One lysine stands out at this site. It sits on a helix of the target, a circadian clock protein, and both chains of the starting antibody meet it: the heavy chain lays an alanine against it, while the light chain offers a tyrosine and an oppositely charged glutamate. Everything said here about structure and binding is computed; none of it has been measured in a laboratory.

The binder is an antibody variable region, made of a heavy and a light chain. Most of its contacts come from the complementarity-determining regions, or CDRs, the loops that vary most between antibodies. Residues are numbered sequentially along each chain shown.

Target sequence: MTAAAMEQDGYNLRLYVAGQTPKSVAALANLKKLCETHLPGRYTIEVIDLMKDPALAQRDQIVAIPTLIRQLPEPLKRIIGDLSNAEKVLVGLDIAPS

Starting antibody, heavy then light: VH: QVQLQESGPGLVAPSQSLSITCTVSGFSLSKQVVNWVRQPPGKGLEWLGMISSRGRTAYNSALKSRLSISKDNSKSQVFLKMNSLHTDDTARYYCARVEANQMVYWGQGTTLTVSS VL: DIVLTQSPASLSASVGETVTITCRASGNAGTNLAWYQQKQGKSPQLLVYYVYFLEDGVPSRFSGSGSGTQYSLKINSLQPEDFGSYYCQHTSPDSVTFGGGTKLEIK

Predicted structure:
């Protein structure tokens, strides 16, 4: 999939969306920019569309859309919203820029 | 500004080896992923392989035995090597930088012709 | 690896028409499906990623859709600059696969 997934010491991120809502589109664009700026070569992003797989909302305890989850490194961290404030996202996910 | 530029020998005989260089600028190879893709004349795109920020590689399984990708971060260069060339390896060869799992920045490509 | 089969292989259309290009996957491609445009003599350019998200600068007349094994790229109100070739792409952990391409020509 990506070279970042092969690095094993990176950040595994999941973004839960509900199709192409304005907030979901903004969240993905903001996430890409944040990761390329602060985590270059150290991240993977998986996109989960809850319109296509609604059972995952209950399994993964998603109560609002969009939601960003850092799965790795543990422990799990989550942020709700369009991710427009990069500093807040970095703090909320406990991401240390190198 | 991000740029990638491929350079290679242009013409090579069958059974010989290919070496193509991707020279990059505007970013650090130590922090980015680069893919190699080729396109035979009049045909579609074929992924060849990639090299990660930390130097790990993955290859198209059909070509893996003949391919090697490496890089020199200090020279801002990525290298594609292919052994045992056939006329079917005639193509335009591209390098591309990944952004969020997608090949967003592409070089203009360099043409390799394999002919006796 | 997942095999991607595009149809049609070539297509003729007039400016202003709406066209749809199909990409069929040999197994569940999930959301890791992208579309690239390649104009004659140029390098490929990313259009759509994660099935339906548009890359910055791509006009809204482009839209992607699909899930599972069936995916589509739709171009509404075709413009002269839209003629060229289109490729779907799937990404797995250790490989990348392109569809065979669709050549879109002016009628």
């Amino acid at each position: 999939m990506t070279a970042a997934a092969m690095e094993q010491d990176g950040y595994n991120l999941r973004l839960y969306v509900a199709g192409q809502t304005p907030k979901s589109v903004a969240a993905l664009a903001n996430l890409k920019k944040l990761c390329e700026t602060h985590l270059p070569g150290r991240y993977t992003i998986e996109v989960i569309d809850l319109m296509k797989d609604p059972a995952l909302a209950q399994r993964d305890q998603i109560v609002a859309i969009p939601t960003l989850i850092r799965q790795l490194p543990e422990p799990l961290k989550r942020i709700i919203g369009d991710l427009s404030n990069a500093e807040k996202v970095l703090v909320g996910l406990d991401i240390a820029p190198s | 500004q991000v740029q990638l530029q491929e350079s290679g020998p242009g013409l090579v005989a069958p059974s010989q080896s290919l070496s193509i260089t991707c020279t990059v600028s505007g970013f650090s190879l130590s922090k980015q992923v680069v893919n190699w893709v080729r396109q035979p004349p009049g045909k579609g795109l074929e992924w060849l392989g990639m090299i990660s920020s930390r130097g790990r590689t993955a290859y198209n399984s059909a070509l893996k035995s003949r391919l090697s990708i490496s890089k020199d971060n200090s020279k801002s260069q990525v290298f594609l090597k292919m052994n045992s060339l056939h006329t079917d390896d005639t193509a335009r060869y591209y390098c591309a930088r990944v952004e969020a799992n997608q090949m967003v920045y592409w070089g203009q490509g360099t043409t390799l012709t394999v002919s006796s | 690896d997942i095999v991607l089969t595009q149809s049609p292989a070539s297509l003729s259309a007039s400016v202003g028409e709406t066209v749809t290009i199909t990409c069929r996957a040999s197994g569940n491609a999930g959301t890791n499906l992208a579309w690239y445009q390649q104009k004659q003599g140029k390098s490929p350019q990313l259009l759509v990623y994660y099935v339906y998200f548009l890359e910055d600068g791509v006009p809204s007349r482009f839209s992607g859709s699909g899930s599972g094994t069936q995916y589509s790229l739709k171009i509404n109100s075709l413009q002269p600059e839209d003629f060229g070739s289109y490729y779907c792409q799937h990404t797995s952990p250790d490989s990348v696969t392109f569809g065979g391409g669709t050549k879109l020509e002016i009628k």

That lysine is target Lys32. To one side lies a mostly nonpolar patch, with target Val25 and Leu28 on a helix and Ile45 and Val47 on a strand. To the other are acidic Glu7 and Asp9, near Gly41 and Arg42. In the starting model, the light chain covers much of the nonpolar patch, and the heavy chain handles the acidic side. Each mutant below carries one swap and is compared with the running best, which at first is the starting antibody.

## Trial 1: light Y50S

Light Tyr50, in CDR-L2, becomes serine, and the mutant ranks far worse. The tyrosine lies against target Leu28 and Val47 and its side chain hydrogen-bonds to the backbone of Ile45. With serine, the model finds no placement it can trust, so there are no new contacts to compare. A likely reason is that serine is too small and polar to replace the tyrosine's contact with nonpolar neighbors. The starting antibody remains the running best.

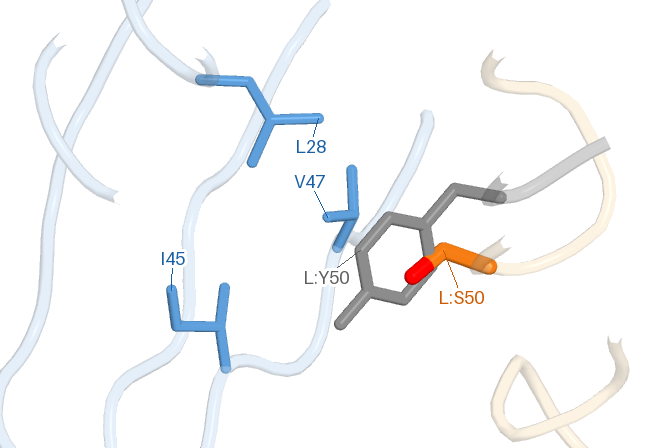
Light Y50S beside target Leu28, Ile45 and Val47, with the old side chain in gray, the new one in orange and the target's residues in blue. Each close-up shows one of several predicted models, with close polar atoms joined by dashes; the discussion ignores those that don't recur across predictions.

## Trial 2: heavy V33Y

Here heavy Val33, in CDR-H1, becomes tyrosine. The mutant ranks level with the running best, which stays unchanged. Valine only grazes target Ala3 and Ala4, whereas tyrosine rests against Ala3 and Gly41. Elsewhere, heavy Arg56 gives up its hydrogen bond to the backbone of Met6, and heavy Arg54 comes close to the like-charged Arg42. Those losses may offset what the larger ring gains.

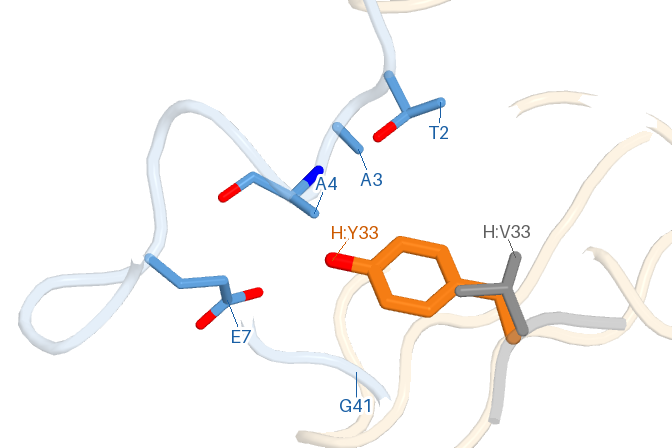
Heavy V33Y near target Thr2, Ala3, Ala4, Glu7 and Gly41.

## Trial 3: heavy S52K

Heavy Ser52, in CDR-H2, becomes lysine, and the predicted result is worse. Serine hydrogen-bonds to target Glu7. A lysine might be expected to suit that acidic residue, yet it holds no steady contact with the target. The whole modelled arrangement shifts: heavy Arg54 loses its salt bridge and backbone hydrogen bond to Glu7, and heavy Met50 leaves Ala3. Lysine's extra length may simply not fit here. The swap is dropped.

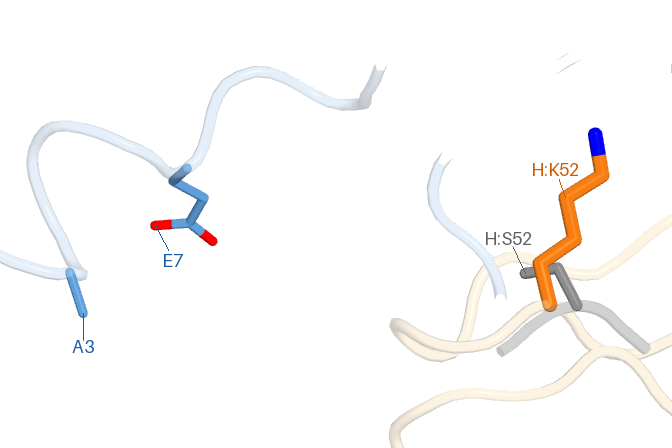
Heavy S52K with target Ala3 and Glu7.

## Trial 4: heavy S53N

Next along CDR-H2, heavy Ser53 becomes asparagine, and the mutant falls far behind the running best. This is hard to read from the contacts. Asparagine keeps serine's hydrogen bond to the backbone of target Gly41 and also rests against that glycine. The one recorded loss is heavy Arg56's hydrogen bond to the backbone of Met6, which hardly seems enough to explain so large a drop. Serine stays.

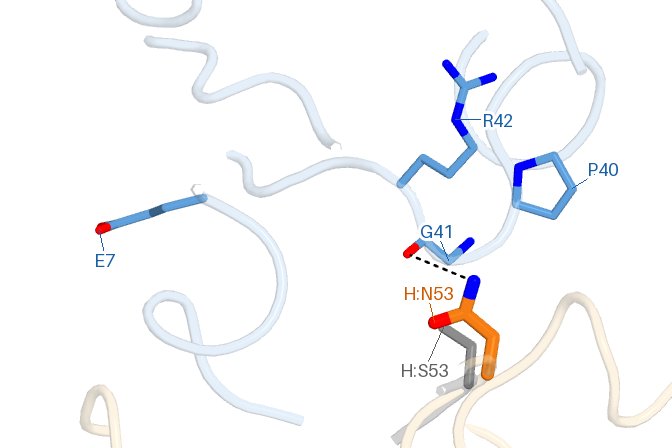
Heavy S53N with target Glu7, Pro40, Gly41 and Arg42.

## Trial 5: heavy S53I

The same heavy Ser53 now becomes isoleucine, and this mutant ranks better, so Ile53 is carried forward. The side chain's hydrogen bond to the backbone of target Gly41 disappears. In its place, isoleucine lies against Glu7, Gly41 and Arg42, and light Thr31 settles against Val47. The likely gain is a larger nonpolar surface, which can cover the carbon-rich parts even of charged residues.

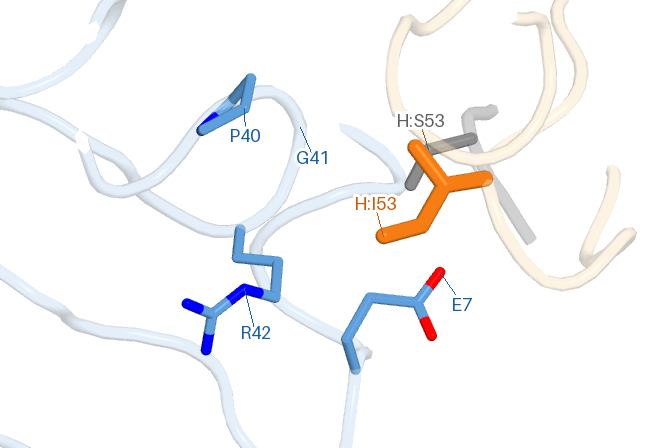
Heavy S53I with target Glu7, Pro40, Gly41 and Arg42.

## Trial 6: heavy V33Y

With Ile53 in place, heavy Val33 is again swapped for tyrosine. This time the mutant ranks far worse. Valine makes only light contact with target Ala4 and Gly41, while tyrosine appears to do much more: it touches Ala3, Met6 and Gly41 and hydrogen-bonds to Glu7 and to the backbone of Ala3. Heavy Asn101, however, loses its contact with Thr2. The contacts alone don't account for the drop, though the bulky ring may crowd a site that Ile53 already helps to fill. Val33 stays.

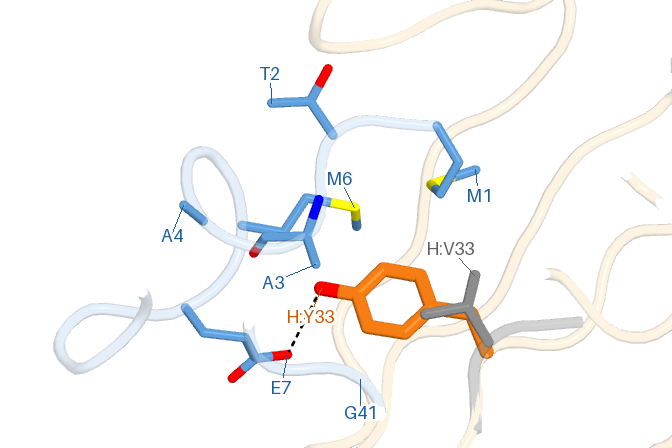
Heavy V33Y, tried alongside Ile53, near target Met1, Thr2, Ala3, Ala4, Met6, Glu7 and Gly41.

## Trial 7: light Y50P

Light Tyr50 becomes proline, and the mutant moves ahead of the running best. Pro50 therefore joins Ile53. On paper the swap looks costly. Tyrosine touches target Leu28, Ile45 and Val47 and hydrogen-bonds to the backbone of Ile45; proline keeps only Val47. Light Tyr49 also lets go of Leu28 and Lys32. The contact list doesn't explain the gain, but a compact, nonpolar residue is at least a sensible partner for Val47.

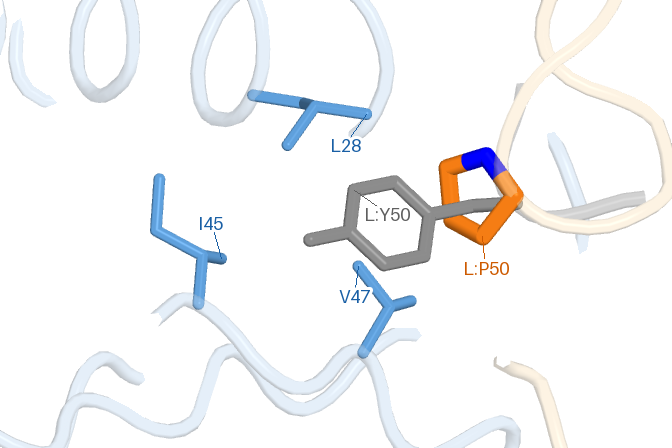
Light Y50P with target Leu28, Ile45 and Val47.

## Trial 8: heavy V33Y

Tyrosine returns at heavy position 33, now with both Ile53 and Pro50 present. The mutant ranks worse, and valine is kept. Once more the new ring gathers contacts, touching target Thr2, Ala3, Ala4 and Gly41 and hydrogen-bonding to the backbones of Ala3 and Gly41. Meanwhile, heavy Ile53 loses its contact with Arg42. That fits the idea that a large side chain here interferes with its isoleucine neighbor.

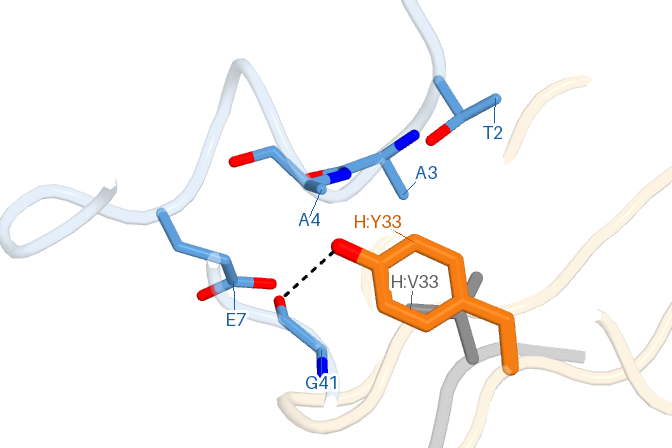
Heavy V33Y, tried alongside Ile53 and Pro50, near target Thr2, Ala3, Ala4, Glu7 and Gly41.

## Trial 9: heavy A100L

Heavy Ala100, in CDR-H3, becomes leucine, to worse predicted effect. Alanine sits against target Lys32, and its backbone hydrogen-bonds to Glu36 and Tyr43. Leucine holds on to Lys32 and Tyr43 and adds contact with Ile45, but the backbone bond to Glu36 is gone. Light Tyr52 also moves off Asp49. The added bulk probably costs more than its nonpolar contact returns. Ala100 remains.

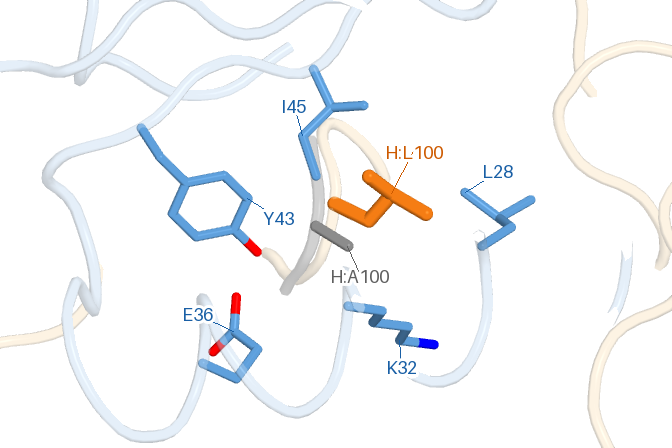
Heavy A100L with target Leu28, Lys32, Glu36, Tyr43 and Ile45.

## Trial 10: heavy N101Q

One residue along in CDR-H3, heavy Asn101 becomes glutamine. The mutant ranks better, so Gln101 joins Ile53 and Pro50 in the running best. Asparagine hydrogen-bonds to the backbone of target Ile45. Glutamine keeps that bond and also rests against Thr2, Thr44 and Ile45, probably because it has the same polar end on a longer chain. Heavy Arg56 gains a salt bridge with Glu7, while light Tyr52 loses contact with Asp49.

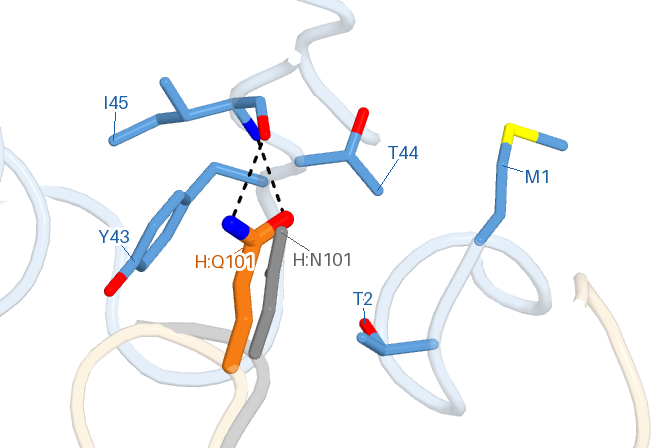
Heavy N101Q with target Met1, Thr2, Tyr43, Thr44 and Ile45.

## Trial 11: light P50R

Light Pro50 becomes arginine, and the mutant ranks far worse. Judged by contacts alone, it looks stronger: arginine still touches target Val47 and adds a hydrogen bond to the backbone of Ile45. Light Tyr49 regains Leu28 and hydrogen-bonds to Lys32, and heavy Arg54 is no longer crowded by Arg42. One plausible cost is placing a charged side chain beside a nonpolar valine. Pro50 stays.

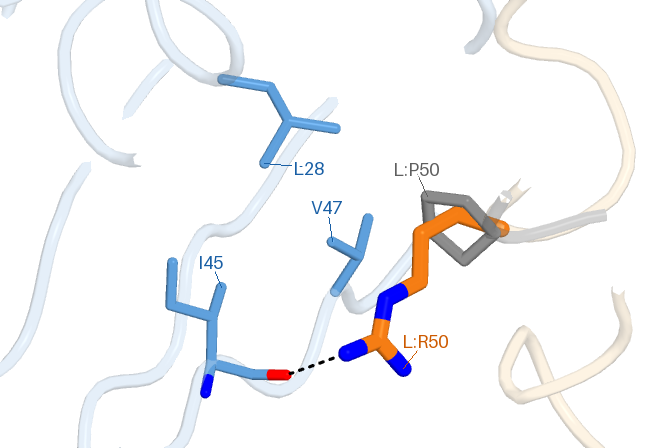
Light P50R with target Leu28, Ile45 and Val47.

## Trial 12: light P93E

Light Pro93, in CDR-L3, becomes glutamate, with essentially no change in rank. Proline makes only slight contact with target Met1, Thr2 and Ala3; glutamate is just as loosely placed near Met1, Thr2 and Ala5. With so little contact either way, it makes sense that the residue's identity matters little. The running best keeps proline.

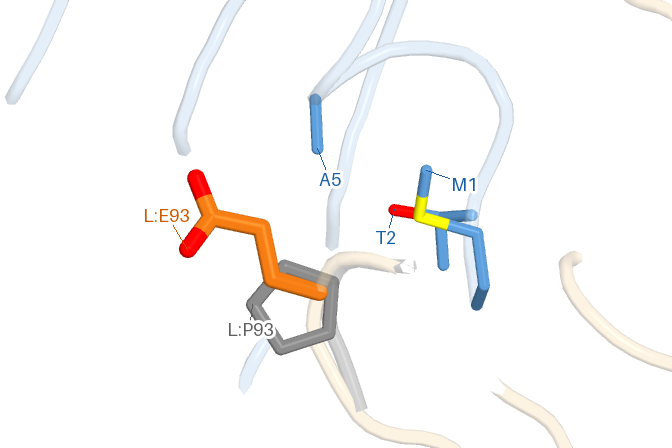
Light P93E with target Met1, Thr2 and Ala5.

## Trial 13: light F53S

Light Phe53, in CDR-L2, becomes serine, and the mutant drops far below the running best. Phenylalanine lies against target Gln20, Val25 and Leu28. Serine merely grazes Leu28, and light Tyr52 loses Gly19 as well. Light Pro50 picks up contact with Leu28, but this doesn't make up the difference. The probable cause is the loss of a large aromatic surface from a nonpolar patch. Phe53 is retained.

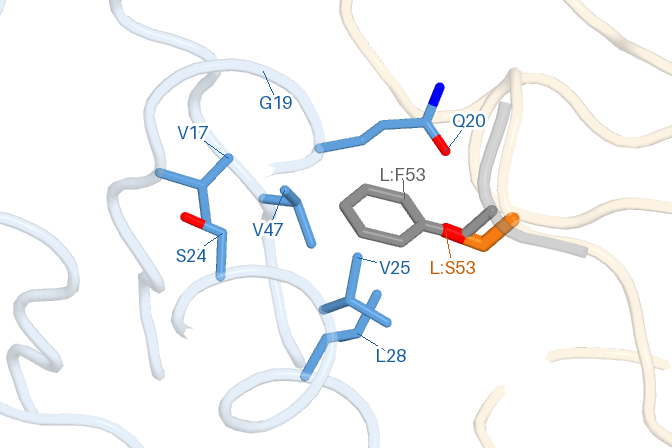
Light F53S with target Val17, Gly19, Gln20, Ser24, Val25, Leu28 and Val47.

## Trial 14: heavy Q101Y

Heavy Gln101 becomes tyrosine, and the mutant ranks far worse. Glutamine touches target Thr2, Thr44 and Ile45 and hydrogen-bonds to the backbone of Ile45. With tyrosine, the model can't place the binder with confidence, so its contacts can't be compared. The bulky ring may not fit where the slimmer glutamine does. Gln101 stays.

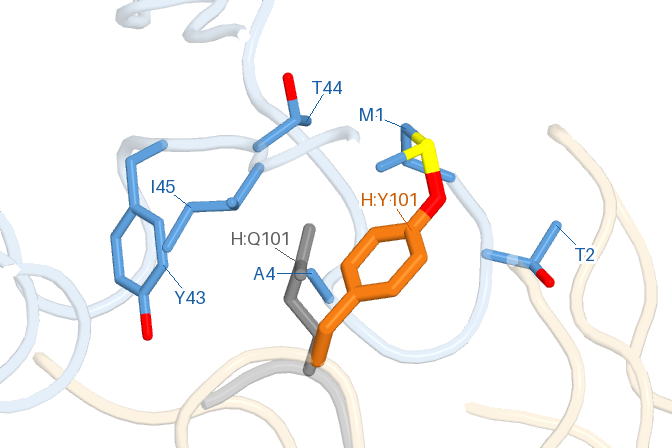
Heavy Q101Y with target Met1, Thr2, Ala4, Tyr43, Thr44 and Ile45.

## Trial 15: heavy Q32H

Heavy Gln32, in CDR-H1, becomes histidine, and the two designs are practically tied. Both side chains lie at the fringe, only brushing target Glu36 and Pro40, which probably explains the small effect. Heavy Arg56 does lose its salt bridge with Glu7, without a clear penalty in rank. Glutamine is kept.

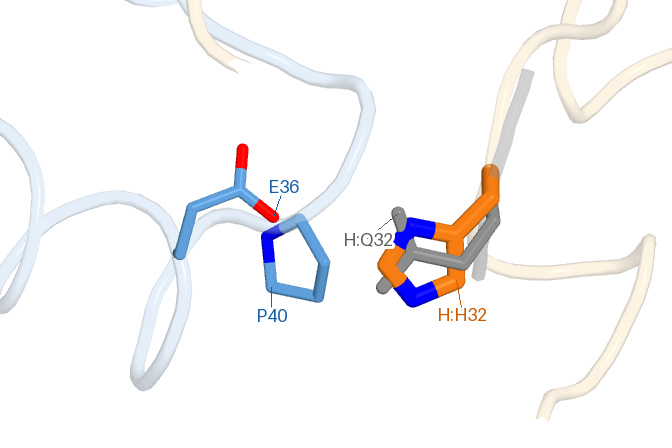
Heavy Q32H with target Glu36 and Pro40.

## Trial 16: heavy R54Y

Heavy Arg54, in CDR-H2, becomes tyrosine, and the ranking hardly moves. Arginine forms salt bridges with target Glu7 and Asp9 but sits close to like-charged Arg42. Tyrosine gives up both salt bridges, keeps contact with Glu7 and Asp9, and hydrogen-bonds to Asp9. Losing the repulsion from Arg42 may help balance the lost charge pairs. The running best keeps arginine.

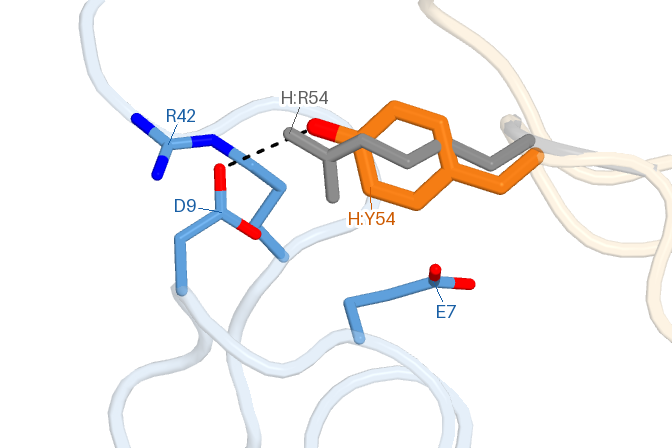
Heavy R54Y with target Glu7, Asp9 and Arg42.

## Trial 17: heavy I53H

Heavy Ile53 becomes histidine, and the mutant ranks worse. Isoleucine lies against target Glu7, Gly41 and Arg42. Histidine still touches Glu7 and Arg42 and hydrogen-bonds to the backbone of Gly41, while heavy Arg97 gains a salt bridge with Glu36. These polar gains don't compensate, perhaps because histidine offers less nonpolar surface. Ile53 stays.

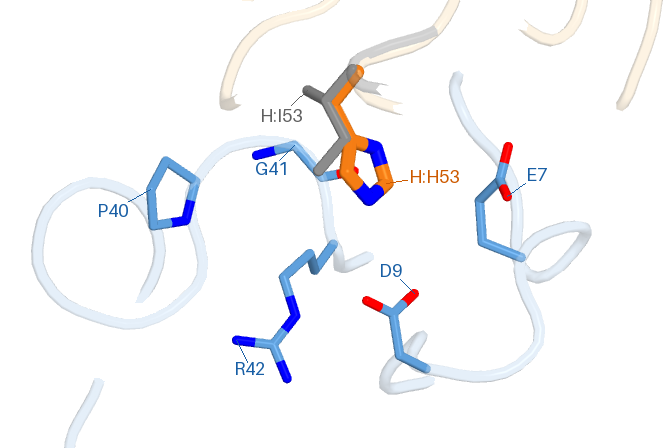
Heavy I53H with target Glu7, Asp9, Pro40, Gly41 and Arg42.

## The final design

The overall best is the starting antibody with heavy S53I/N101Q and light Y50P. It ranks far better than the start, and its modelled interface is confident.

Final antibody, heavy then light: VH: QVQLQESGPGLVAPSQSLSITCTVSGFSLSKQVVNWVRQPPGKGLEWLGMISIRGRTAYNSALKSRLSISKDNSKSQVFLKMNSLHTDDTARYYCARVEAQQMVYWGQGTTLTVSS VL: DIVLTQSPASLSASVGETVTITCRASGNAGTNLAWYQQKQGKSPQLLVYPVYFLEDGVPSRFSGSGSGTQYSLKINSLQPEDFGSYYCQHTSPDSVTFGGGTKLEIK

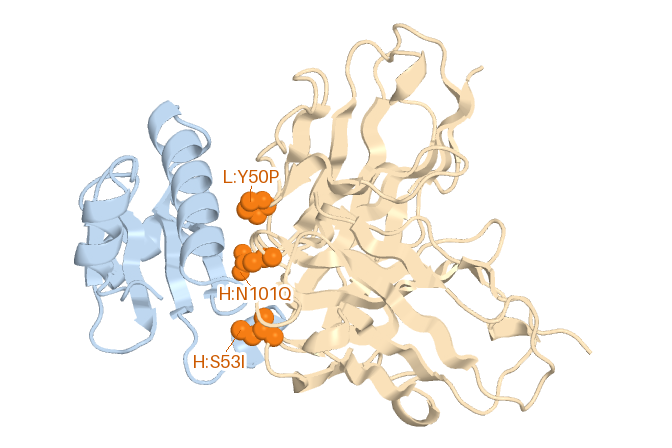
The whole final complex, with the target in pale blue, the binder in pale orange and the side chains that differ from the start as orange spheres.

## What this target wants from a binder

The predictions favor nonpolar light-chain residues over the target's Val25, Leu28 and Val47. Light Phe53 supplies a broad aromatic surface, and serine is a poor substitute. At light position 50, compact, nonpolar proline beats tyrosine, while serine and arginine fall far behind the residues they replace. The arginine result also warns that extra hydrogen bonds don't guarantee a better rank.

Beside target Glu7, Gly41 and Arg42, heavy position 53 favors isoleucine. Serine, asparagine and histidine can all hydrogen-bond to Gly41's backbone, yet none does as well. Next to it, small Ser52 is preferred to lysine.

Near target Thr2, Thr44 and Ile45, heavy position 101 favors a slim, polar side chain long enough to reach: glutamine over asparagine, and not tyrosine. Heavy position 100, against Lys32, is better small. Heavy position 33 is best left as valine; tyrosine is neutral at first and harmful once Ile53 is present, however many contacts it makes.

Heavy positions 32 and 54 and light position 93 tolerate the single swap tried at each. Light Glu55, paired with Lys32, and light Tyr52, bonded to Asp49, look useful in the model, but neither is tested by a swap.